Scientist: The target is an ArpU family transcriptional regulator from Bacillus.

Target sequence: MNGGEPYCMNQLSFFEDIDEKEMRRLVVKELKNYKALCVRMKNQEEQAQAGCVVLFPKMKGDDKNHAIRFKQIERTLQNALDKDQRQIIELKYLGNEKVKDSYVYNELMMKRDNFYENKKIAIRLIAIALGII

Starting binder: SRFSPEEFAEYMRRLGEAAARAAGDDDELAELLWLQIIDLRKQGRSEDLLAVADYYARNIPSEETREYAREVKQ

Predicted complex (target, then binder):
Amino acid sequence: MNGGEPYCMNQLSFFEDIDEKEMRRLVVKELKNYKALCVRMKNQEEQAQAGCVVLFPKMKGDDKNHAIRFKQIERTLQNALDKDQRQIIELKYLGNEKVKDSYVYNELMMKRDNFYENKKIAIRLIAIALGII
Amino acid sequence: SRFSPEEFAEYMRRLGEAAARAAGDDDELAELLWLQIIDLRKQGRSEDLLAVADYYARNIPSEETREYAREVKQ
């Protein structure tokens, strides 16, 4: 970086984070969808093993789209993130209860700055892999 | 290096707007401010860093942020 970068307001993380808020919101929405899709896949597997075809009414929808979304998000989490990044996403967004960031970085024994840097990277990598950005 | 008075006023105004939009979500607020503190440190803006940490400690209280503000002042 040359000496001009410290004076540019548009280069600061603060302004980048504001511009990226919608991206983060969409990623978190997709992660919550993935959580529901994981449960759906388990329920469908149980029904198939029991010989049941349909137990609950279905709205008009596309089972192929649900399966494709599940597979793409799963591949993203497995292949686009390093171990620390994946652990952050799993513990923060894919658990059964909403948890605070401090719970996550304490549980993972990460220093706070390292946690926030990796969380930002993880969310951006998910957004790239899913084509959101 | 540091912001000019005009840059600092605009920076703090935008910080306040972003914090207001994150109101009611403590995690979103913490993430916003910690990422900004990290960025200011990487840019070597020590005086601006102290001001942002003080702003956060006074206006958006959490025990983690207050402890950080004390550490930065040392």

All structures and changes in binding discussed here are computed predictions, not measurements.

What happens if the binder takes R to W at position 14, L to H at position 35 and D to L at position 39?

Colleague: Predicted affinity falls sharply. In the starting binder, R14 lies against target F14 and F15, L35 against target Y116 and K120, and D39 hydrogen bonds to the target's S13 backbone. Leucine's side chain cannot make that bond, but the variant has no reliable pose to show which loss matters.

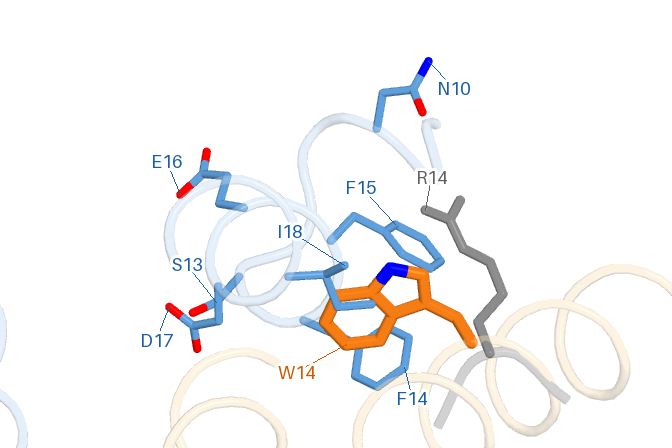
R to W at binder position 14, overlaid on the earlier pose, with the old side chain gray, the new one orange and target residues, including F14 and F15, blue. Here and below, any dashes link polar atoms that lie close in one sampled model; a bond that most other predictions lack is treated as absent in the text.

Scientist: What about R to G at position 14, E to T at position 28 and D to E at position 39?

Colleague: These mutations are expected to reduce affinity greatly, and the binder's placement becomes uncertain. Binder E28 only grazes target K21 beforehand. Glycine removes the side chain covering the target's two phenylalanines and may loosen the first helix, while the longer glutamate may misplace the backbone hydrogen bond.

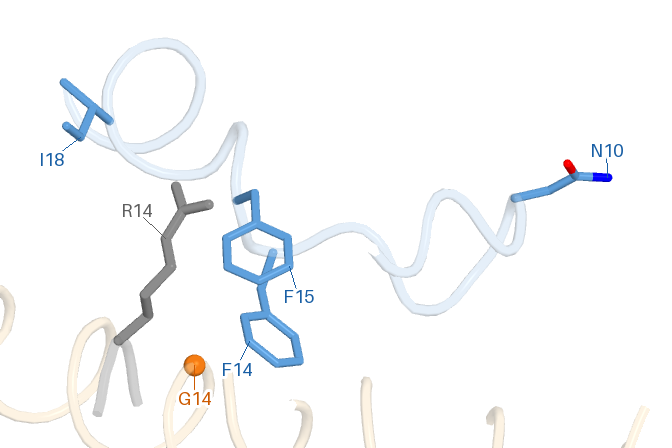
R to G at binder position 14, with target F14, F15 and I18.

Scientist: And Y to F at position 11, L to F at position 32 and E to R at position 64?

Colleague: Predicted affinity falls. Binder Y11 originally nestles among target M9, L12, F14 and F15, L32 brushes target F14, and E64 hydrogen bonds to target S102. Arginine might be repelled by nearby target K100, though no dependable pose confirms it.

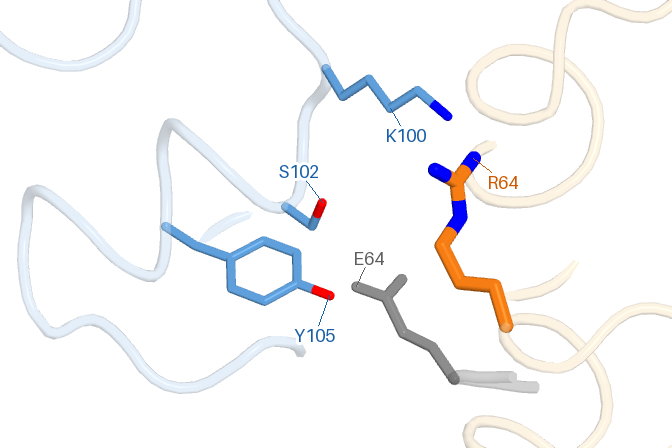
E to R at binder position 64, with target K100, S102 and Y105.

Scientist: How does Q to F at position 36 fare with R to S at position 45?

Colleague: The pair is expected to reduce affinity. Binder Q36, on the second helix, rests against target F14, while loop residue R45 hardly reaches target Y7. A rigid ring may fit poorly where glutamine sits, but the new contacts are unresolved.

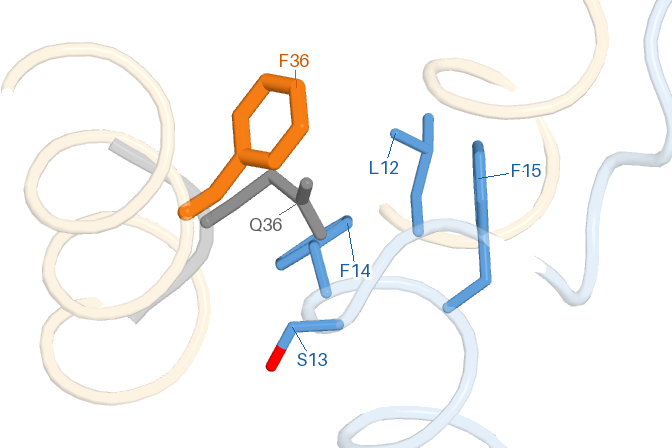
Q to F at binder position 36, with target L12 through F15.

Scientist: What follows from D to N at position 39 and R to Y at position 41?

Colleague: A fall in predicted affinity, with no clear pose. Tyrosine cannot keep binder R41's salt bridge to target D113. Asparagine could still bond to the target's S13 backbone, though perhaps less well than charged aspartate.

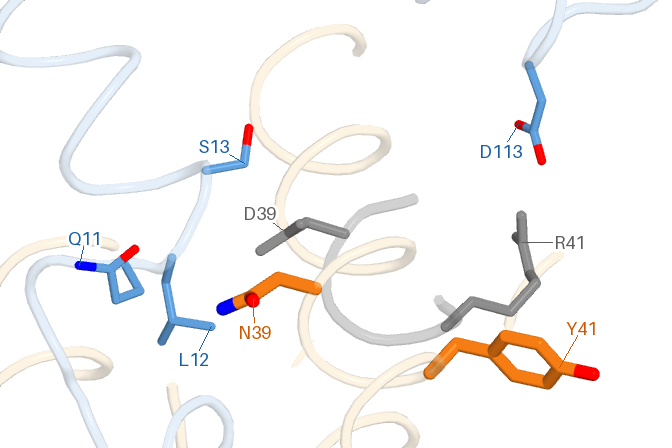
D to N at binder position 39 and R to Y at position 41, overlaid on the earlier pose with target S13 and D113.

Scientist: Take Y to L at position 11 and Y to F at position 55.

Colleague: Predicted affinity falls here too. Binder Y55, on the third helix, has no lasting target contact, so the likelier cause is losing Y11's broad ring against target M9, L12, F14 and F15. Without a trustworthy pose, that remains an inference.

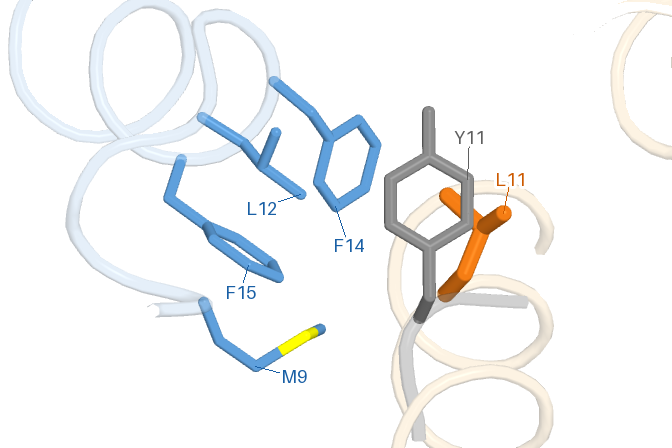
Y to L at binder position 11, overlaid on the earlier pose with target M9, L12, F14 and F15.

Scientist: What of E to V at position 7, D to H at position 27 and Y to W at position 68?

Colleague: They are expected to reduce affinity substantially. Binder E7 and Y68 start with only marginal contacts, but D27 forms a salt bridge with target K92, lies against K100 and D101, and hydrogen bonds to the D101 backbone. Histidine plausibly disrupts that network, although the variant cannot be placed reliably.

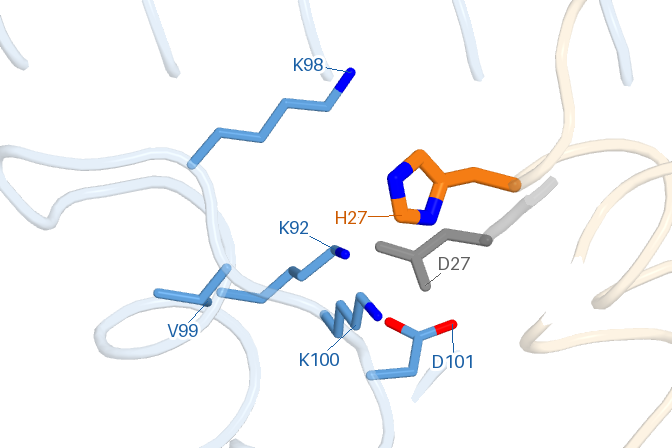
D to H at binder position 27, with target K92, K100 and D101.

Scientist: And F to V at position 3, E to R at position 31 and R to Y at position 45?

Colleague: Predicted affinity falls steeply, and the pose is uncertain. Binder F3 normally covers target M9 and L12, and valine offers less surface. Binder E31 leans on target Y116 and pairs with K119, so reversing its charge could turn attraction into repulsion, despite the acidic target D101 nearby.

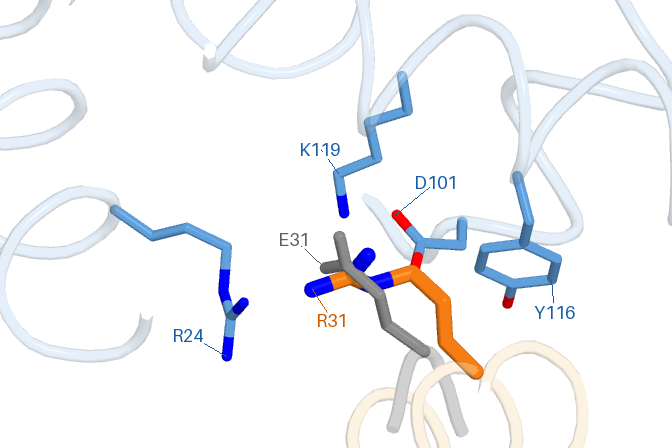
E to R at binder position 31, overlaid on the earlier pose with target D101, Y116 and K119.

Scientist: How about D to S at position 27 with K to M at position 42?

Colleague: Expect a large reduction in affinity. Neutral side chains cannot preserve the salt bridges from binder D27 to target K92 and binder K42 to target E117. Either loss could contribute, and no convincing pose emerges.

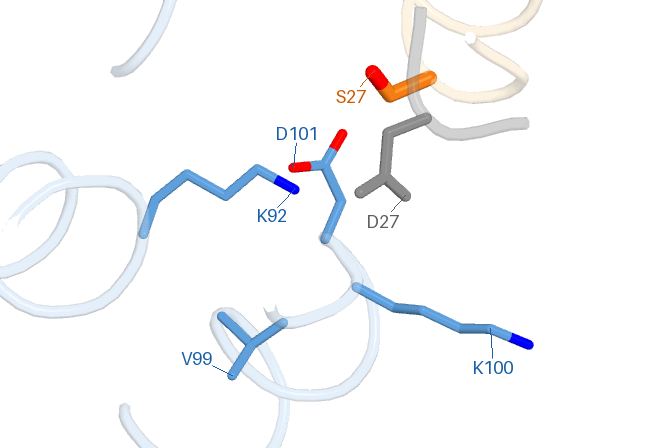
D to S at binder position 27, overlaid on the earlier pose with target K92, K100 and D101.

Scientist: What do A to V at position 30 and E to A at position 31 do?

Colleague: Predicted affinity falls heavily, so the starting binder remains the best design so far. Binder A30 only skims target Y116, while alanine at 31 gives up the bridge to target K119. The new pose is unclear, but both variants lacking E31 fare badly, suggesting that glutamate matters.

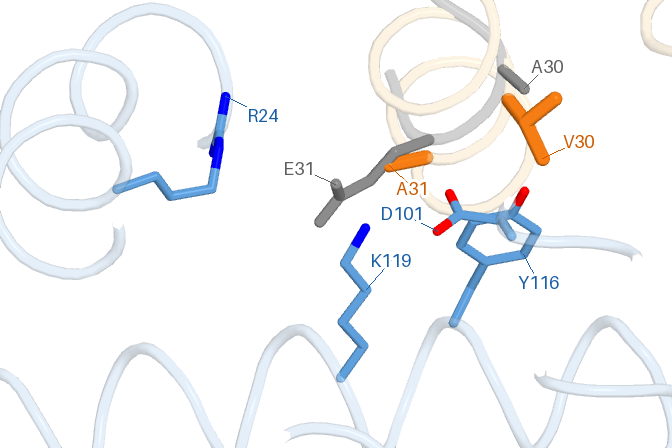
E to A at binder position 31 and A to V at position 30, overlaid on the earlier pose with target Y116 and K119.

Scientist: What about Q to K at position 43 and T to V at position 65?

Colleague: Predicted affinity rises sharply, and both mutations carry forward into the best design so far. Their own contacts explain little: position 43 trades a faint touch on target L12 for one on Q11, and position 65 has no persistent contact before or after. The binder shifts, however. Its R14 and D26 gain salt bridges to target E16 and K100 respectively, and its L15 meets target F15, while some packing against target R112, Y116 and K119 disappears. The benefit may be indirect.

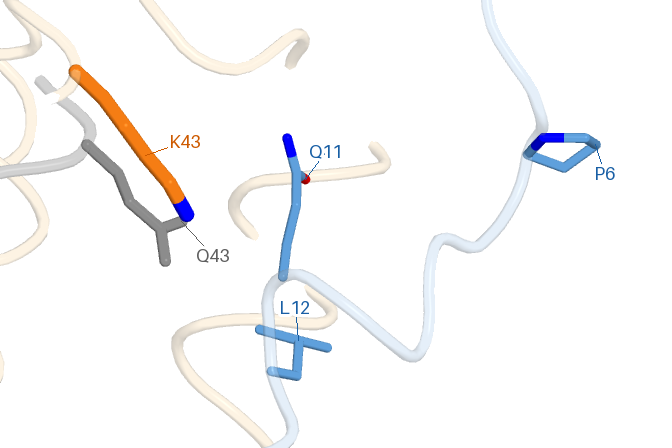
Q to K at binder position 43, with target P6, Q11 and L12.

Scientist: From there, what about K to Q at position 43 and R to E at position 66?

Colleague: This variant is expected to reduce affinity. Binder Q43 again grazes target L12, and neither residue at 66 holds a target contact. The pose moves, restoring packing against target R112 and K119 but losing the new bridges to E16 and K100. Neither mutation can be blamed alone.

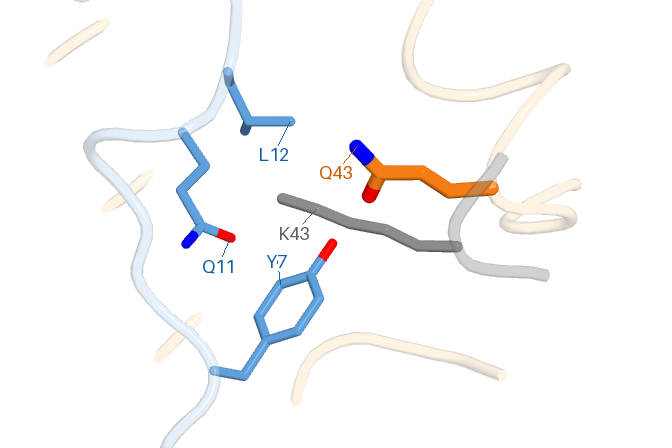
K to Q at binder position 43, with target Y7, Q11 and L12.

Scientist: And Y to L at position 11, E to R at position 28 and R to Y at position 45?

Colleague: Predicted affinity falls a long way. In the best design so far, binder Y11 contacts target L12, F14 and F15, E28 pairs with target K21, and R45 scarcely meets target Q11. Lost aromatic surface and a reversed charge are plausible causes, though the variant's placement is unreliable.

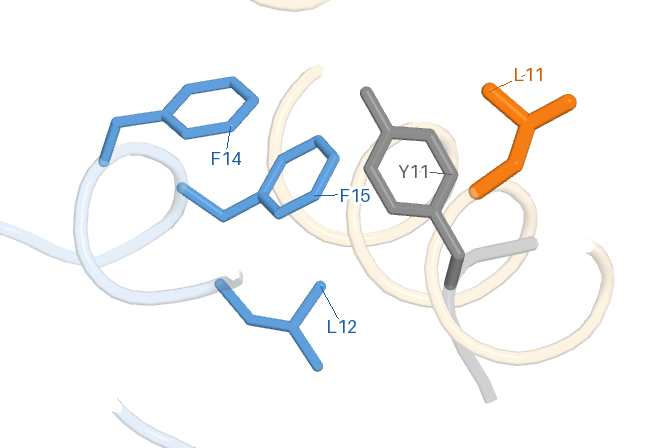
Y to L at binder position 11, overlaid on the earlier pose with target L12, F14 and F15.

Scientist: Consider L to M at position 15 and L to W at position 32.

Colleague: Together they are expected to reduce affinity markedly. Both binder leucines press against target F15. Their replacements are also hydrophobic, so shape may be the problem, particularly tryptophan's bulk, but there is no firm pose to check.

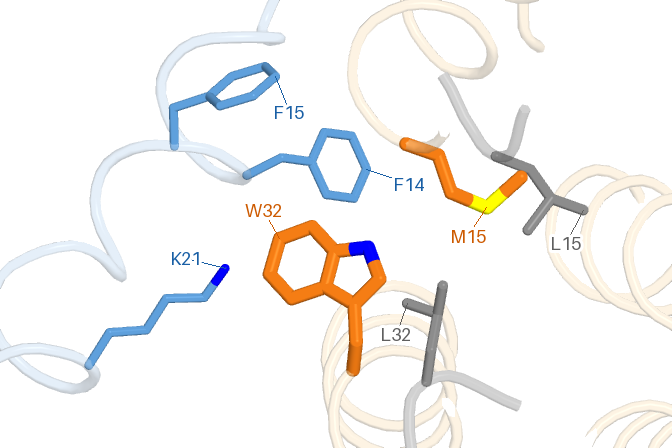
L to W at binder position 32 and L to M at position 15, with target F14, F15 and K21.

Scientist: What comes of E to L at position 7, R to A at position 14 and L to Y at position 32?

Colleague: Predicted affinity falls. Binder L7 gains packing against target Y7 and L12, and binder R41 regains its bridge to target D113. But binder positions 14, 15 and 32 all let go of target F15, and position 14 also loses target L12 and the E16 bridge. Those losses appear to outweigh the gains.

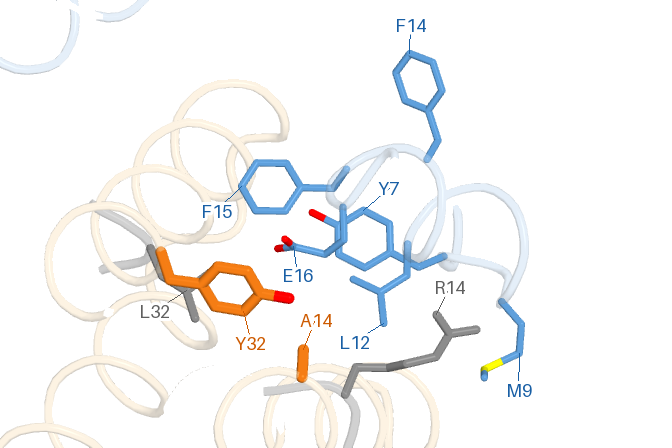
R to A at binder position 14 and L to Y at position 32, with target L12, F15 and E16.

Scientist: How about E to L at position 10, R to Q at position 21 and K to Q at position 43?

Colleague: These are expected to enhance affinity, making this the best design so far. Binder position 10 moves from target L12 to F15, whose ring suits leucine. Binder R21 bonds to the target's F15 backbone but sits near positive K21, whereas neutral Q21 avoids that repulsion and makes a backbone hydrogen bond with target K21. Binder Q43 settles against target L12, replacing lysine's glancing contact with Q11. The pose shifts, bringing binder F3 and E7 onto target M9, although the bridges to target E16 and R24 go. No single mutation can take the credit.

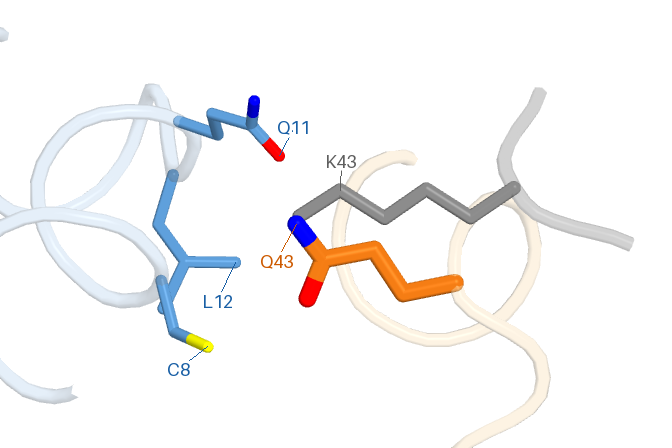
K to Q at binder position 43, with target C8, Q11 and L12.

Scientist: On that design, what do L to I at position 35 and Q to E at position 43 do?

Colleague: Predicted affinity falls sharply. Binder position 35 keeps target D17 but exchanges S13 for K120, and position 43 moves from target L12 to F14. Elsewhere, binder Y11 loses target M9, Q21 its bond with target K21, and D26 its bridge to target K100. Altered branching or the added charge may unsettle the wider fit.

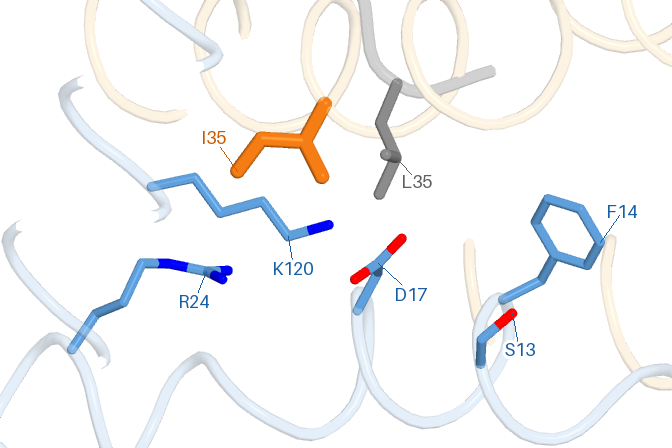
L to I at binder position 35, with target S13, D17 and K120.

Scientist: And L to M at position 10 with E to N at position 64?

Colleague: That is expected to reduce affinity greatly, and the pose is unresolved. Asparagine cannot maintain binder E64's salt bridge to target K100, and flexible methionine may cover target F15 less snugly than binder L10 does.

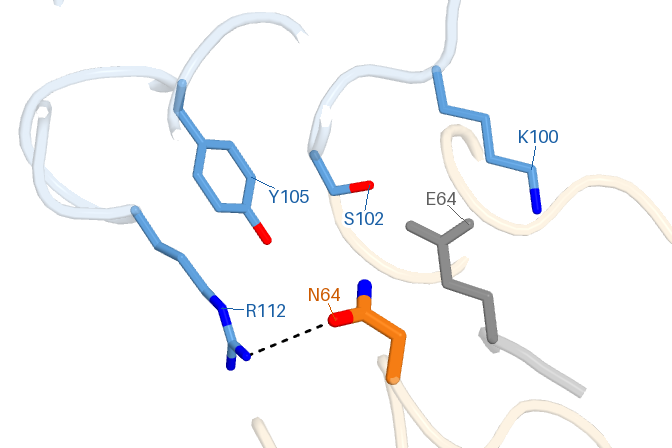
E to N at binder position 64, with target K100, S102, Y105 and R112.

Scientist: Which design is best overall?

Colleague: The one carrying E to L at position 10, R to Q at position 21 and T to V at position 65, with position 43 back at glutamine. Its predicted affinity is far above the starting binder's, and its interface is modelled with confidence.

Final sequence: SRFSPEEFALYMRRLGEAAAQAAGDDDELAELLWLQIIDLRKQGRSEDLLAVADYYARNIPSEEVREYAREVKQ

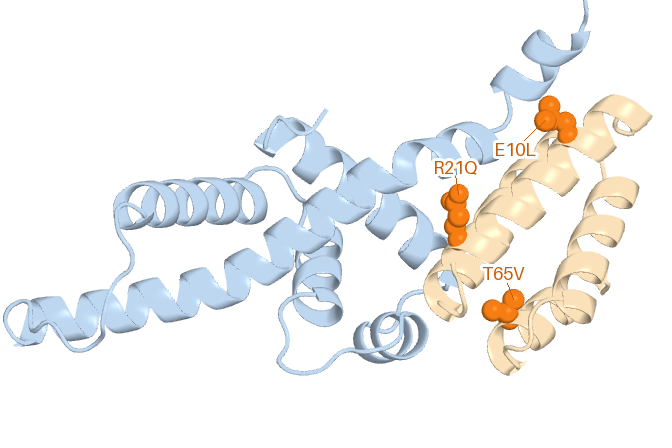
The final complex, with the target pale blue, the binder pale orange and side chains that differ from the start as orange spheres.

Scientist: So what does this target want from a binder?

Colleague: The predictions favor close packing over target M9, L12, F14, F15 and I18. The binder supplies aromatics at 3 and 11, leucines at 10, 15 and 32, glutamines at 36 and 43, and the long R14, which also pairs with target D19. Alongside, binder L35 fits against target S13 and D17, the short acid D39 bonds to the target's S13 and F14 backbone, and binder W34 covers target Y116.

They also favor acids facing the target's basic residues: binder D26 and E64 with target K100, D27 with K92, E28 with K21, E31 with K119, and E71 with R112. Neutral Q21 and V65 accompany the gains, though the latter makes no lasting target contact.

Because the mutations come in groups, each preference is an inference. Still, the predictions argue against neutralizing or reversing those acids, shrinking binder Y11 or R14, replacing D39, or putting bulky rings at positions 32 and 36.